Student: How does a small helical binder cover a greasy patch that is ringed by charged side chains? That is the problem posed by this site on a GP-PDE domain-containing protein from Helicobacter.

The target is: MIIIGYYPIVSESFSKISDIEGIDNTQGLVWFDSSDDKMFFLSRFCLQNNVPYAVKIENIKDLLIYANLKAKYVLLQKSPEKYQKIAETYLLDTKILYIIEEIEEIEEIAKMGIDGVIFEQVLC

The starting minibinder, 77 residues long, is: SIEEKIAAAMEELKKQGFSQNIVNFSTAAKAEISALLARAEEEGEGGSEAGRKLAERLREALRALYEMIMSALRRSQ

The two are predicted to dock like this:
Amino acid sequence: MIIIGYYPIVSESFSKISDIEGIDNTQGLVWFDSSDDKMFFLSRFCLQNNVPYAVKIENIKDLLIYANLKAKYVLLQKSPEKYQKIAETYLLDTKILYIIEEIEEIEEIAKMGIDGVIFEQVLC
Amino acid sequence: SIEEKIAAAMEELKKQGFSQNIVNFSTAAKAEISALLARAEEEGEGGSEAGRKLAERLREALRALYEMIMSALRRSQ
């Protein structure tokens, strides 16, 4: 299970961006809301320039689209088990991160077989 | 036209010294969307409803490209 944002585990930093210039000026992984990715220009720029990125999504359609656009992660607030089933059915390389607030949530999420968790404070 | 606005905005990107990655992406995106739009408009004029709908989405894509470039230019000022 991938765990992002919990000491003592070394994990990637996530830099929030909302425009193409922010991507170009960032070292490491960028992230954005799918609603900010107008016509997929942010995701396509990342793909074209080999920038690892994550996208916060609200539906299964976007999981499938962003997996085809080589997103490293998708970030979920609800129903991670439904998304994980789809990702496993199609053997997607994109990993699912469920957003959590407390370490105590990790055991239940792990029992569902979810790829990983990310602490909400990492996304601030 | 929106394509003329995009071309002018891209020249301003170069003038203000934005990275080649941003300039190249914007140039390629404009060319790709414009080529697809021209074909979709021909199909729509030939009576294709799918062609008309695609043309509408591609016009929206051009407007979104213009807004993305202008947003970057405004933030650099």

Tutor: It has to suit both kinds of surface. Binder Ile22, Phe25 and Ile33 on helix 2, with Ala61, Ala64, Leu65 and Met68 on helix 3, cover the target's Ile20, Met39, Phe41 and Phe45. Around them, binder Ser19 and Asn21 hydrogen-bond to target Asp24, while Glu32 and Arg75 form salt bridges with target Arg44 and Asp19, respectively.

Each trial makes swaps in the parent, meaning the best binder so far. All structures and effects here come from comparing computed models, not from measurement.

Student: What does Phe25→Gln do?

Tutor: The ring lies against target Phe41, Arg44, Phe45 and Gln48. Without it, predicted affinity decreases sharply, and the binder can't be placed reliably. A polar amide is probably a poor substitute among aromatic neighbours.

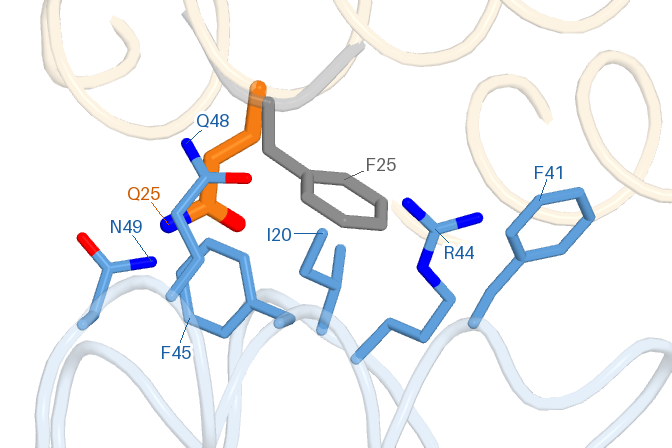
Phe25→Gln laid onto the parent's pose, with the old side chain gray, the new one orange, and target residues including Phe41, Arg44 and Phe45 blue. Each close-up shows one of several predicted models, with close polar atoms joined by dashes; the text goes by what most predictions agree on, which may be fewer bonds.

Student: And Ala72→Leu, on helix 3?

Tutor: The alanine only grazes target Glu21. Predicted affinity increases, so this variant becomes the parent. Leucine reaches target Ile20, likely extending the hydrophobic cover.

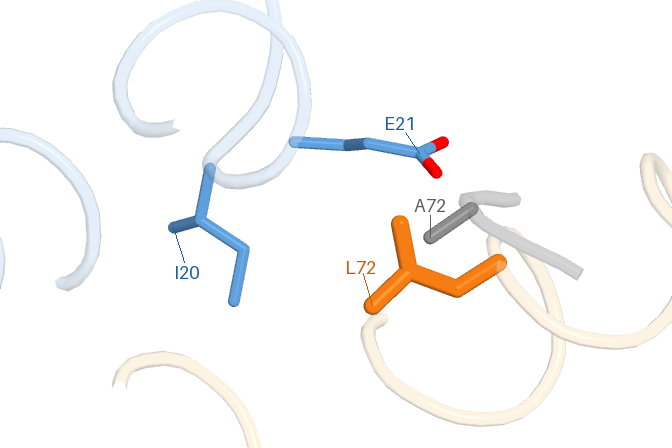
Ala72→Leu beside target Ile20 and Glu21.

Student: What about Ile22→Met/Leu65→Phe?

Tutor: Ile22 rests on target Ile20, Glu21 and Phe45, and Leu65 on target Phe41. The pair decreases predicted affinity. Both new residues keep those partners, and Met22 adds target Asp24, but binder Phe18 loses its contact with target Glu21, as does Ala64 with target Phe41. The altered shapes may shift the fit, though either swap could be responsible.

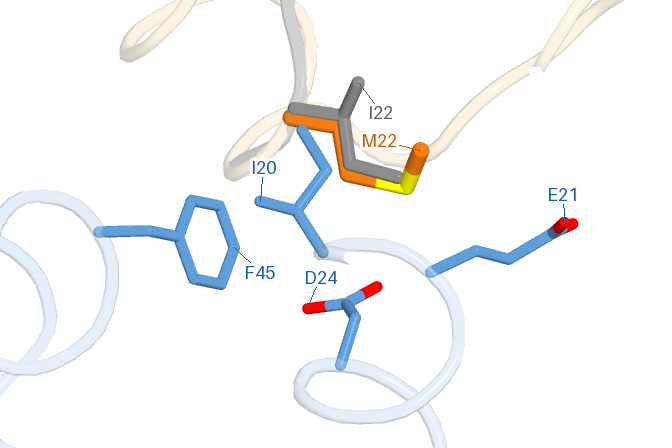
Ile22→Met with target Ile20, Glu21, Asp24 and Phe45.

Student: How does Phe25→Val/Glu60→Val fare?

Tutor: Phe25 sits by the target's two interface phenylalanines, and Glu60, on helix 3, touches target Met39. There is a large decrease in predicted affinity, with no dependable bound arrangement. Valine is hydrophobic but perhaps too short to replace the ring, and the second swap may also contribute.

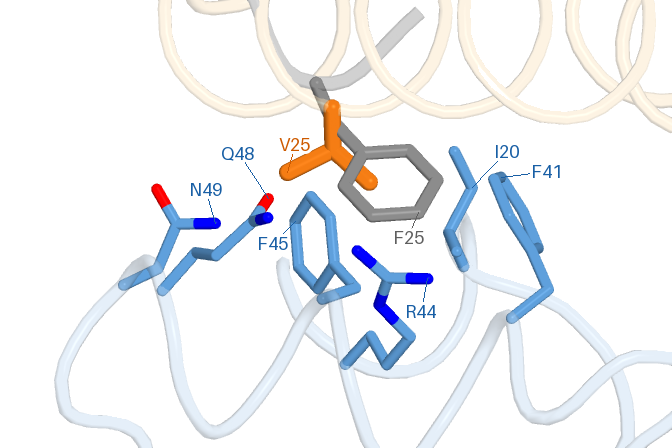
Phe25→Val amid target Phe41, Arg44, Phe45 and Gln48.

Student: And Ala64→Gln?

Tutor: In the parent, Ala64 contacts target Lys38, Met39 and Phe41. Predicted affinity is about the same, and the parent stays. Glutamine retains only Met39, and binder Phe18 leaves target Glu21, which suggests those lost contacts count for little.

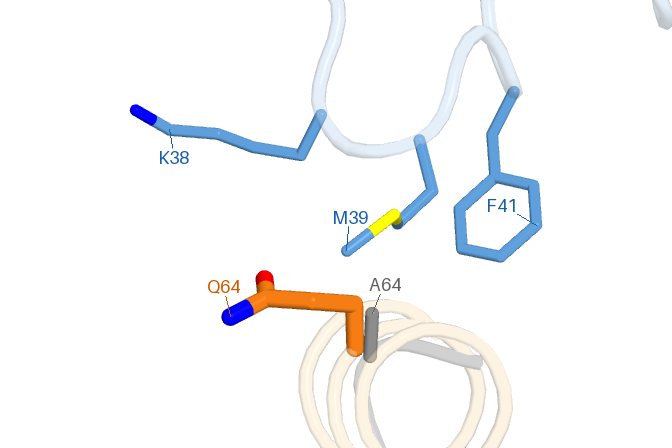
Ala64→Gln near target Lys38, Met39 and Phe41.

Student: What happens with Phe25→Tyr/Arg75→Asp?

Tutor: Phe25 occupies the aromatic patch, while Arg75 here bridges to target Asp19 and Glu21. Predicted affinity decreases steeply, and no convincing complex emerges. Aspartate would face two like charges and the tyrosine hydroxyl may be costly to bury, but this trial can't separate the effects.

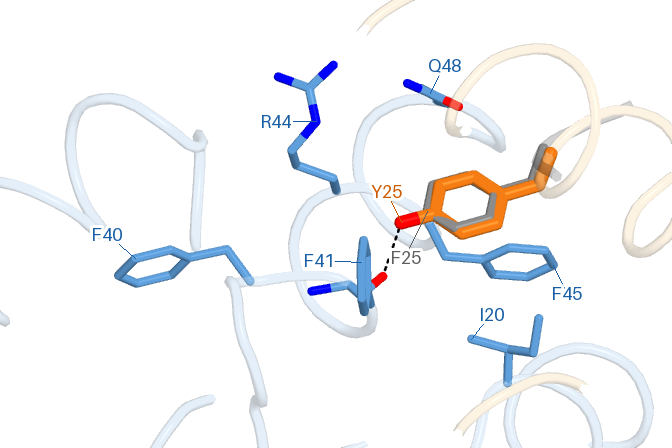
Phe25→Tyr with target Phe41, Arg44, Phe45 and their neighbours.

Student: What about Ala29→Met, on helix 2?

Tutor: Ala29 has no consistent contact with the target. The swap brings a large increase in predicted affinity and is carried forward. Methionine lies against target Phe41 and Arg44, although binder Phe18 loses target Glu21. Its flexible, nonpolar chain plausibly fills vacant space beside the ring and the arginine's hydrocarbon stem.

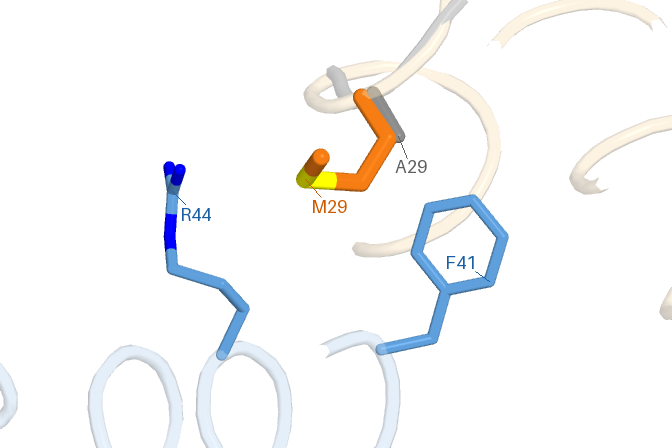
Ala29→Met beside target Phe41 and Arg44.

Student: On that parent, what does Phe25→Gln/Leu65→Phe do?

Tutor: Both old residues touch target Phe41, and Phe25 still meets Arg44, Phe45 and Gln48 as well. Predicted affinity decreases greatly, leaving the binder's position uncertain. Gln25 alone has a similar effect earlier, so Met29 and a new ring at 65 apparently can't make up for it.

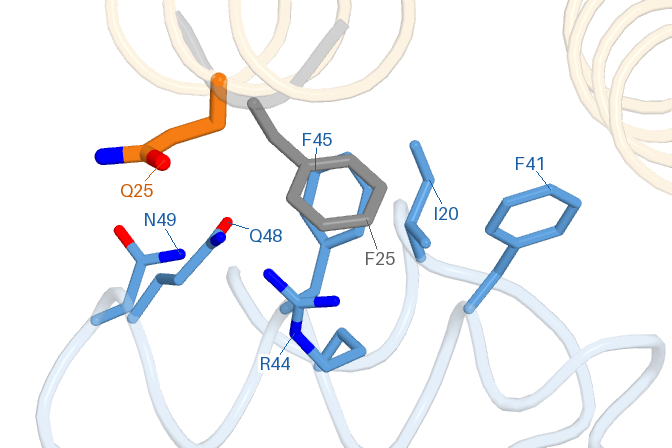
Phe25→Gln among target Phe41, Arg44, Phe45 and Gln48.

Student: And Ala64→Leu?

Tutor: The alanine now rests on target Met39 and Phe41. Predicted affinity holds roughly steady, so the swap isn't kept. Leucine only brushes those two, while binder Phe18 regains target Glu21. As with glutamine, extra bulk seems to find nothing useful to fill.

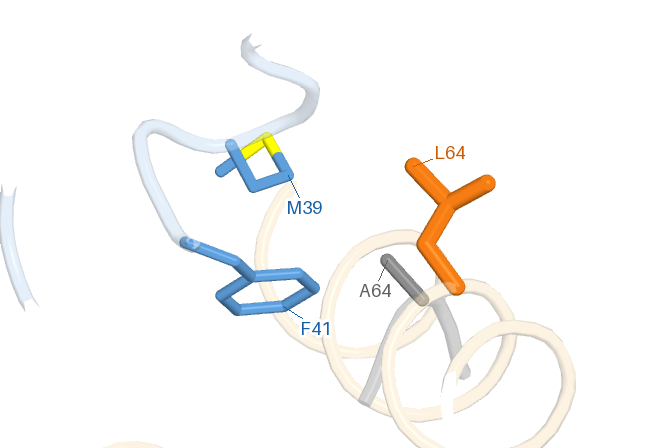
Ala64→Leu near target Met39 and Phe41.

Student: How about Met29→Glu?

Tutor: Met29 covers target Phe41 and Arg44. Replacing it decreases predicted affinity by a wide margin. Glutamate does form a salt bridge with Arg44, and binder Phe18 again meets target Glu21, but the packing on Phe41 is gone. Charged groups give up water to pair, so the bridge probably repays less than the nonpolar contact does.

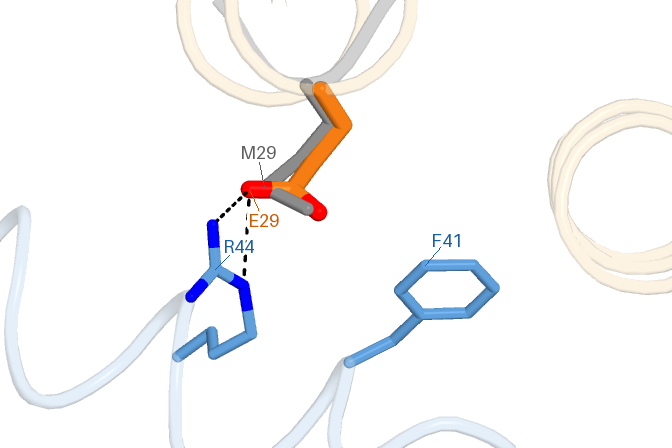
Met29→Glu with target Phe41 and Arg44.

Student: What comes of Ser19→Tyr/Arg75→His?

Tutor: Ser19, in a binder loop, hydrogen-bonds to target Asp24, and Arg75 pairs with target Asp19. Predicted affinity decreases heavily. Tyrosine leans on Asp24 without the hydrogen bond, histidine scarcely reaches target Asp19 and Glu21, and binder Asn21 loses target Asn49. Removing two polar anchors is the likely cause, with each one's share unknown.

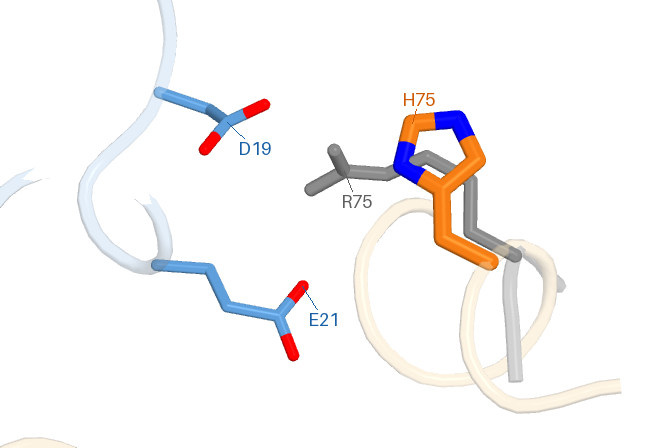
Arg75→His beside target Asp19 and Glu21.

Student: And Ile22→Leu/Met29→Tyr?

Tutor: Ile22 contacts target Ile20, Glu21, Asp24 and Phe45, and Met29 contacts target Phe41 and Arg44. A large decrease in predicted affinity follows, without a trustworthy pose to inspect. Leucine branches differently and tyrosine is broad and rigid, so either may fit poorly.

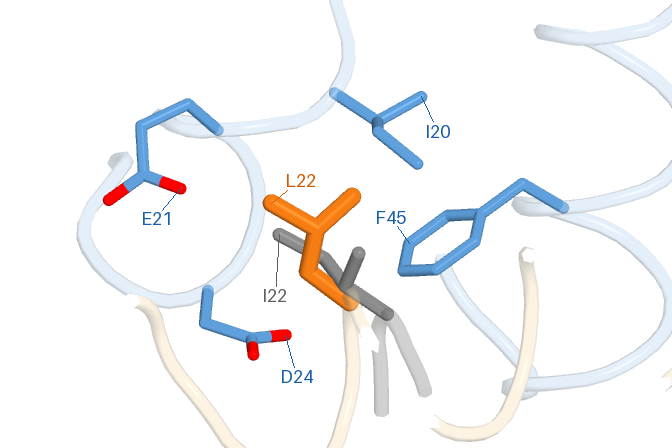
Ile22→Leu amid target Ile20, Glu21, Asp24 and Phe45.

Student: What does Ile22→Ala do by itself?

Tutor: The isoleucine has those same partners, and trimming it decreases predicted affinity severely. Alanine makes only glancing contact with target Ile20, Glu21 and Phe45. This position appears to need enough nonpolar bulk to span them.

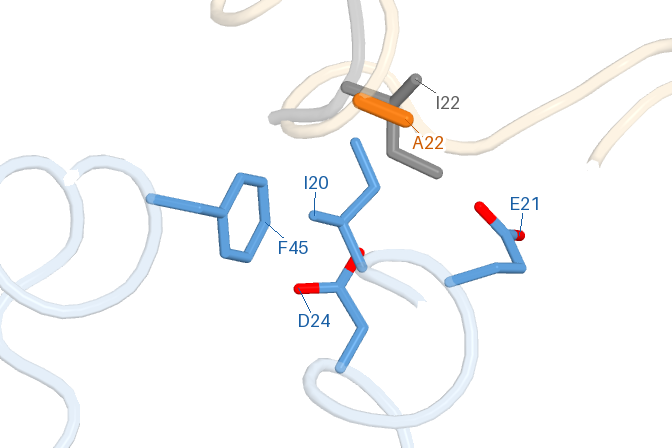
Ile22→Ala with target Ile20, Glu21, Asp24 and Phe45.

Student: And Met29→Asp?

Tutor: This again removes the methionine from target Phe41 and Arg44. Predicted affinity decreases sharply, and the binder has no well-defined placement. Together with the glutamate result, that suggests an acid is unwelcome beside Phe41, despite the nearby positive charge.

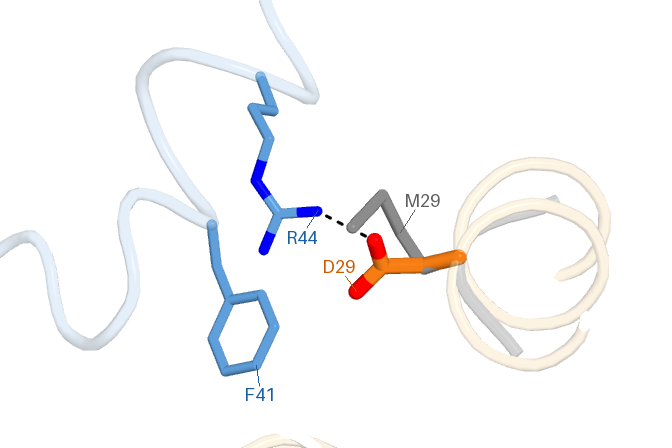
Met29→Asp near target Phe41 and Arg44.

Student: What about Ala28→Ser/Ser76→Arg?

Tutor: Ala28, on helix 2, just skims target Gln48, and Ser76, at the end of helix 3, has no regular partner. Predicted affinity increases, and both swaps enter the parent. Ser28 still only skims Gln48, whereas Arg76 forms a salt bridge with target Glu21. Binder Phe18 also returns to Glu21, and Phe25 loses target Gln48. The new bridge is a plausible explanation, but neither swap is tested alone.

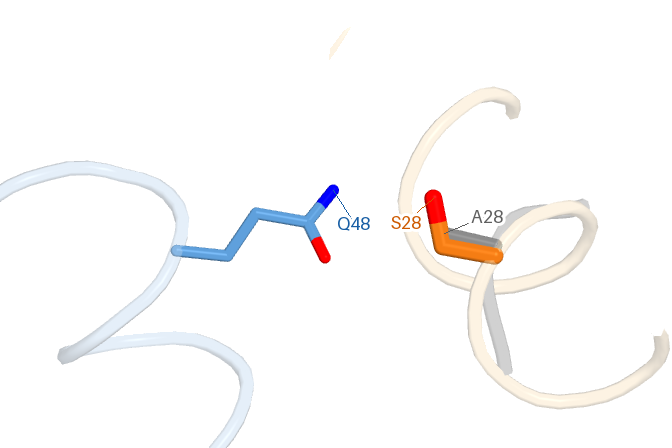
Ala28→Ser beside target Gln48.

Student: How does Ser19→Thr compare?

Tutor: Serine hydrogen-bonds to target Asp24. Predicted affinity is essentially unchanged, and the parent keeps serine. Threonine preserves the bond and adds some packing on Asp24, so the hydroxyl seems to be what matters.

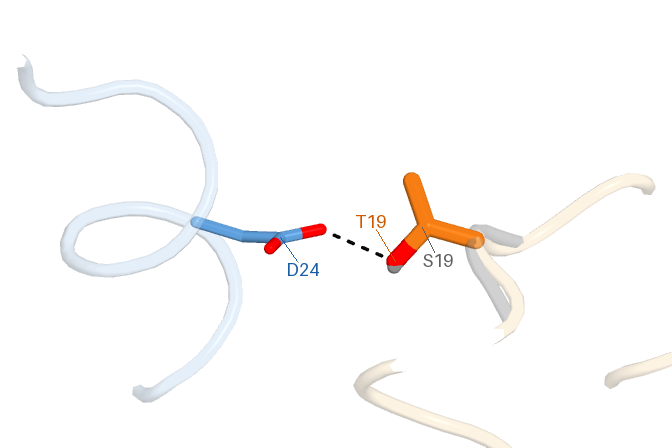
Ser19→Thr with target Asp24.

Student: And Phe25→Tyr/Ile33→Phe?

Tutor: Phe25 now touches target Phe41, Arg44 and Phe45, and Ile33 also touches Phe41. The decrease in predicted affinity is large. Yet tyrosine keeps its partners, adds target Ile20 and Gln48, and hydrogen-bonds to the backbone of Phe41, while Phe33 stays on Phe41. Binder Ala61 and Ala64 do lose target Met39. The contacts don't fully explain the result, though the bulkier pair might push helix 3 away.

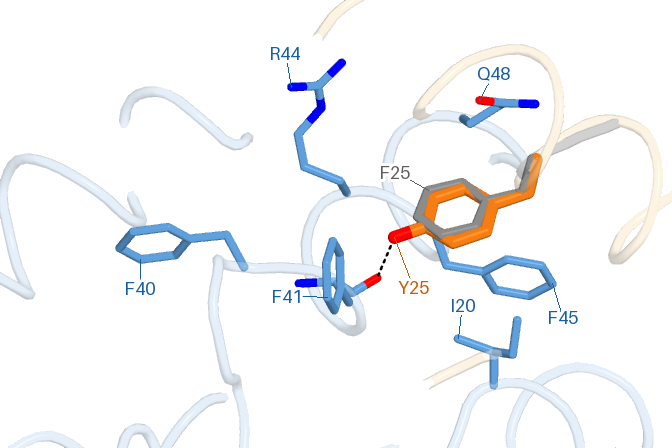
Phe25→Tyr among target Ile20, Phe41, Arg44, Phe45 and Gln48.

Student: Which design ranks highest overall?

Tutor: The one carrying Ala28→Ser/Ala29→Met/Ala72→Leu/Ser76→Arg. Its predicted affinity is far above the starting design's, and its interface is modelled with confidence.

Its sequence is: SIEEKIAAAMEELKKQGFSQNIVNFSTSMKAEISALLARAEEEGEGGSEAGRKLAERLREALRALYEMIMSLLRRRQ

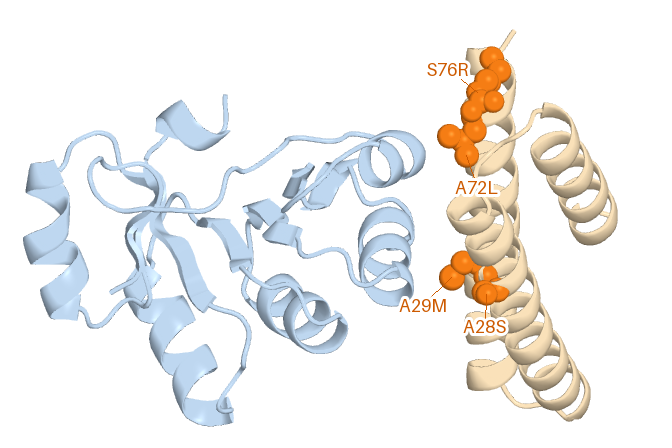
The whole final complex, with the target pale blue, the binder pale orange, and side chains that differ from the start as orange spheres.

Student: So what does this target want from a binder?

Tutor: The predictions favor a closely fitted nonpolar centre. On the binder, that means phenylalanine at 25 against target Phe41 and Phe45, isoleucine at 22 across target Ile20 and Phe45, methionine at 29 over target Phe41 and Arg44, and leucine at 72 on target Ile20. Binder position 64 tolerates larger residues without gaining from them.

At the rim, they favor partners for the target's acids: a small hydroxyl at binder position 19 for Asp24, and arginines at 75 and 76 for Asp19 and Glu21, although the evidence for needing these comes from paired swaps.

They disfavor shrinking 22, putting glutamine at 25 and placing an acid at 29. Every combination that introduces a new aromatic side chain also fares worse. An added salt bridge or hydrogen bond looks worthwhile here only when the central packing survives.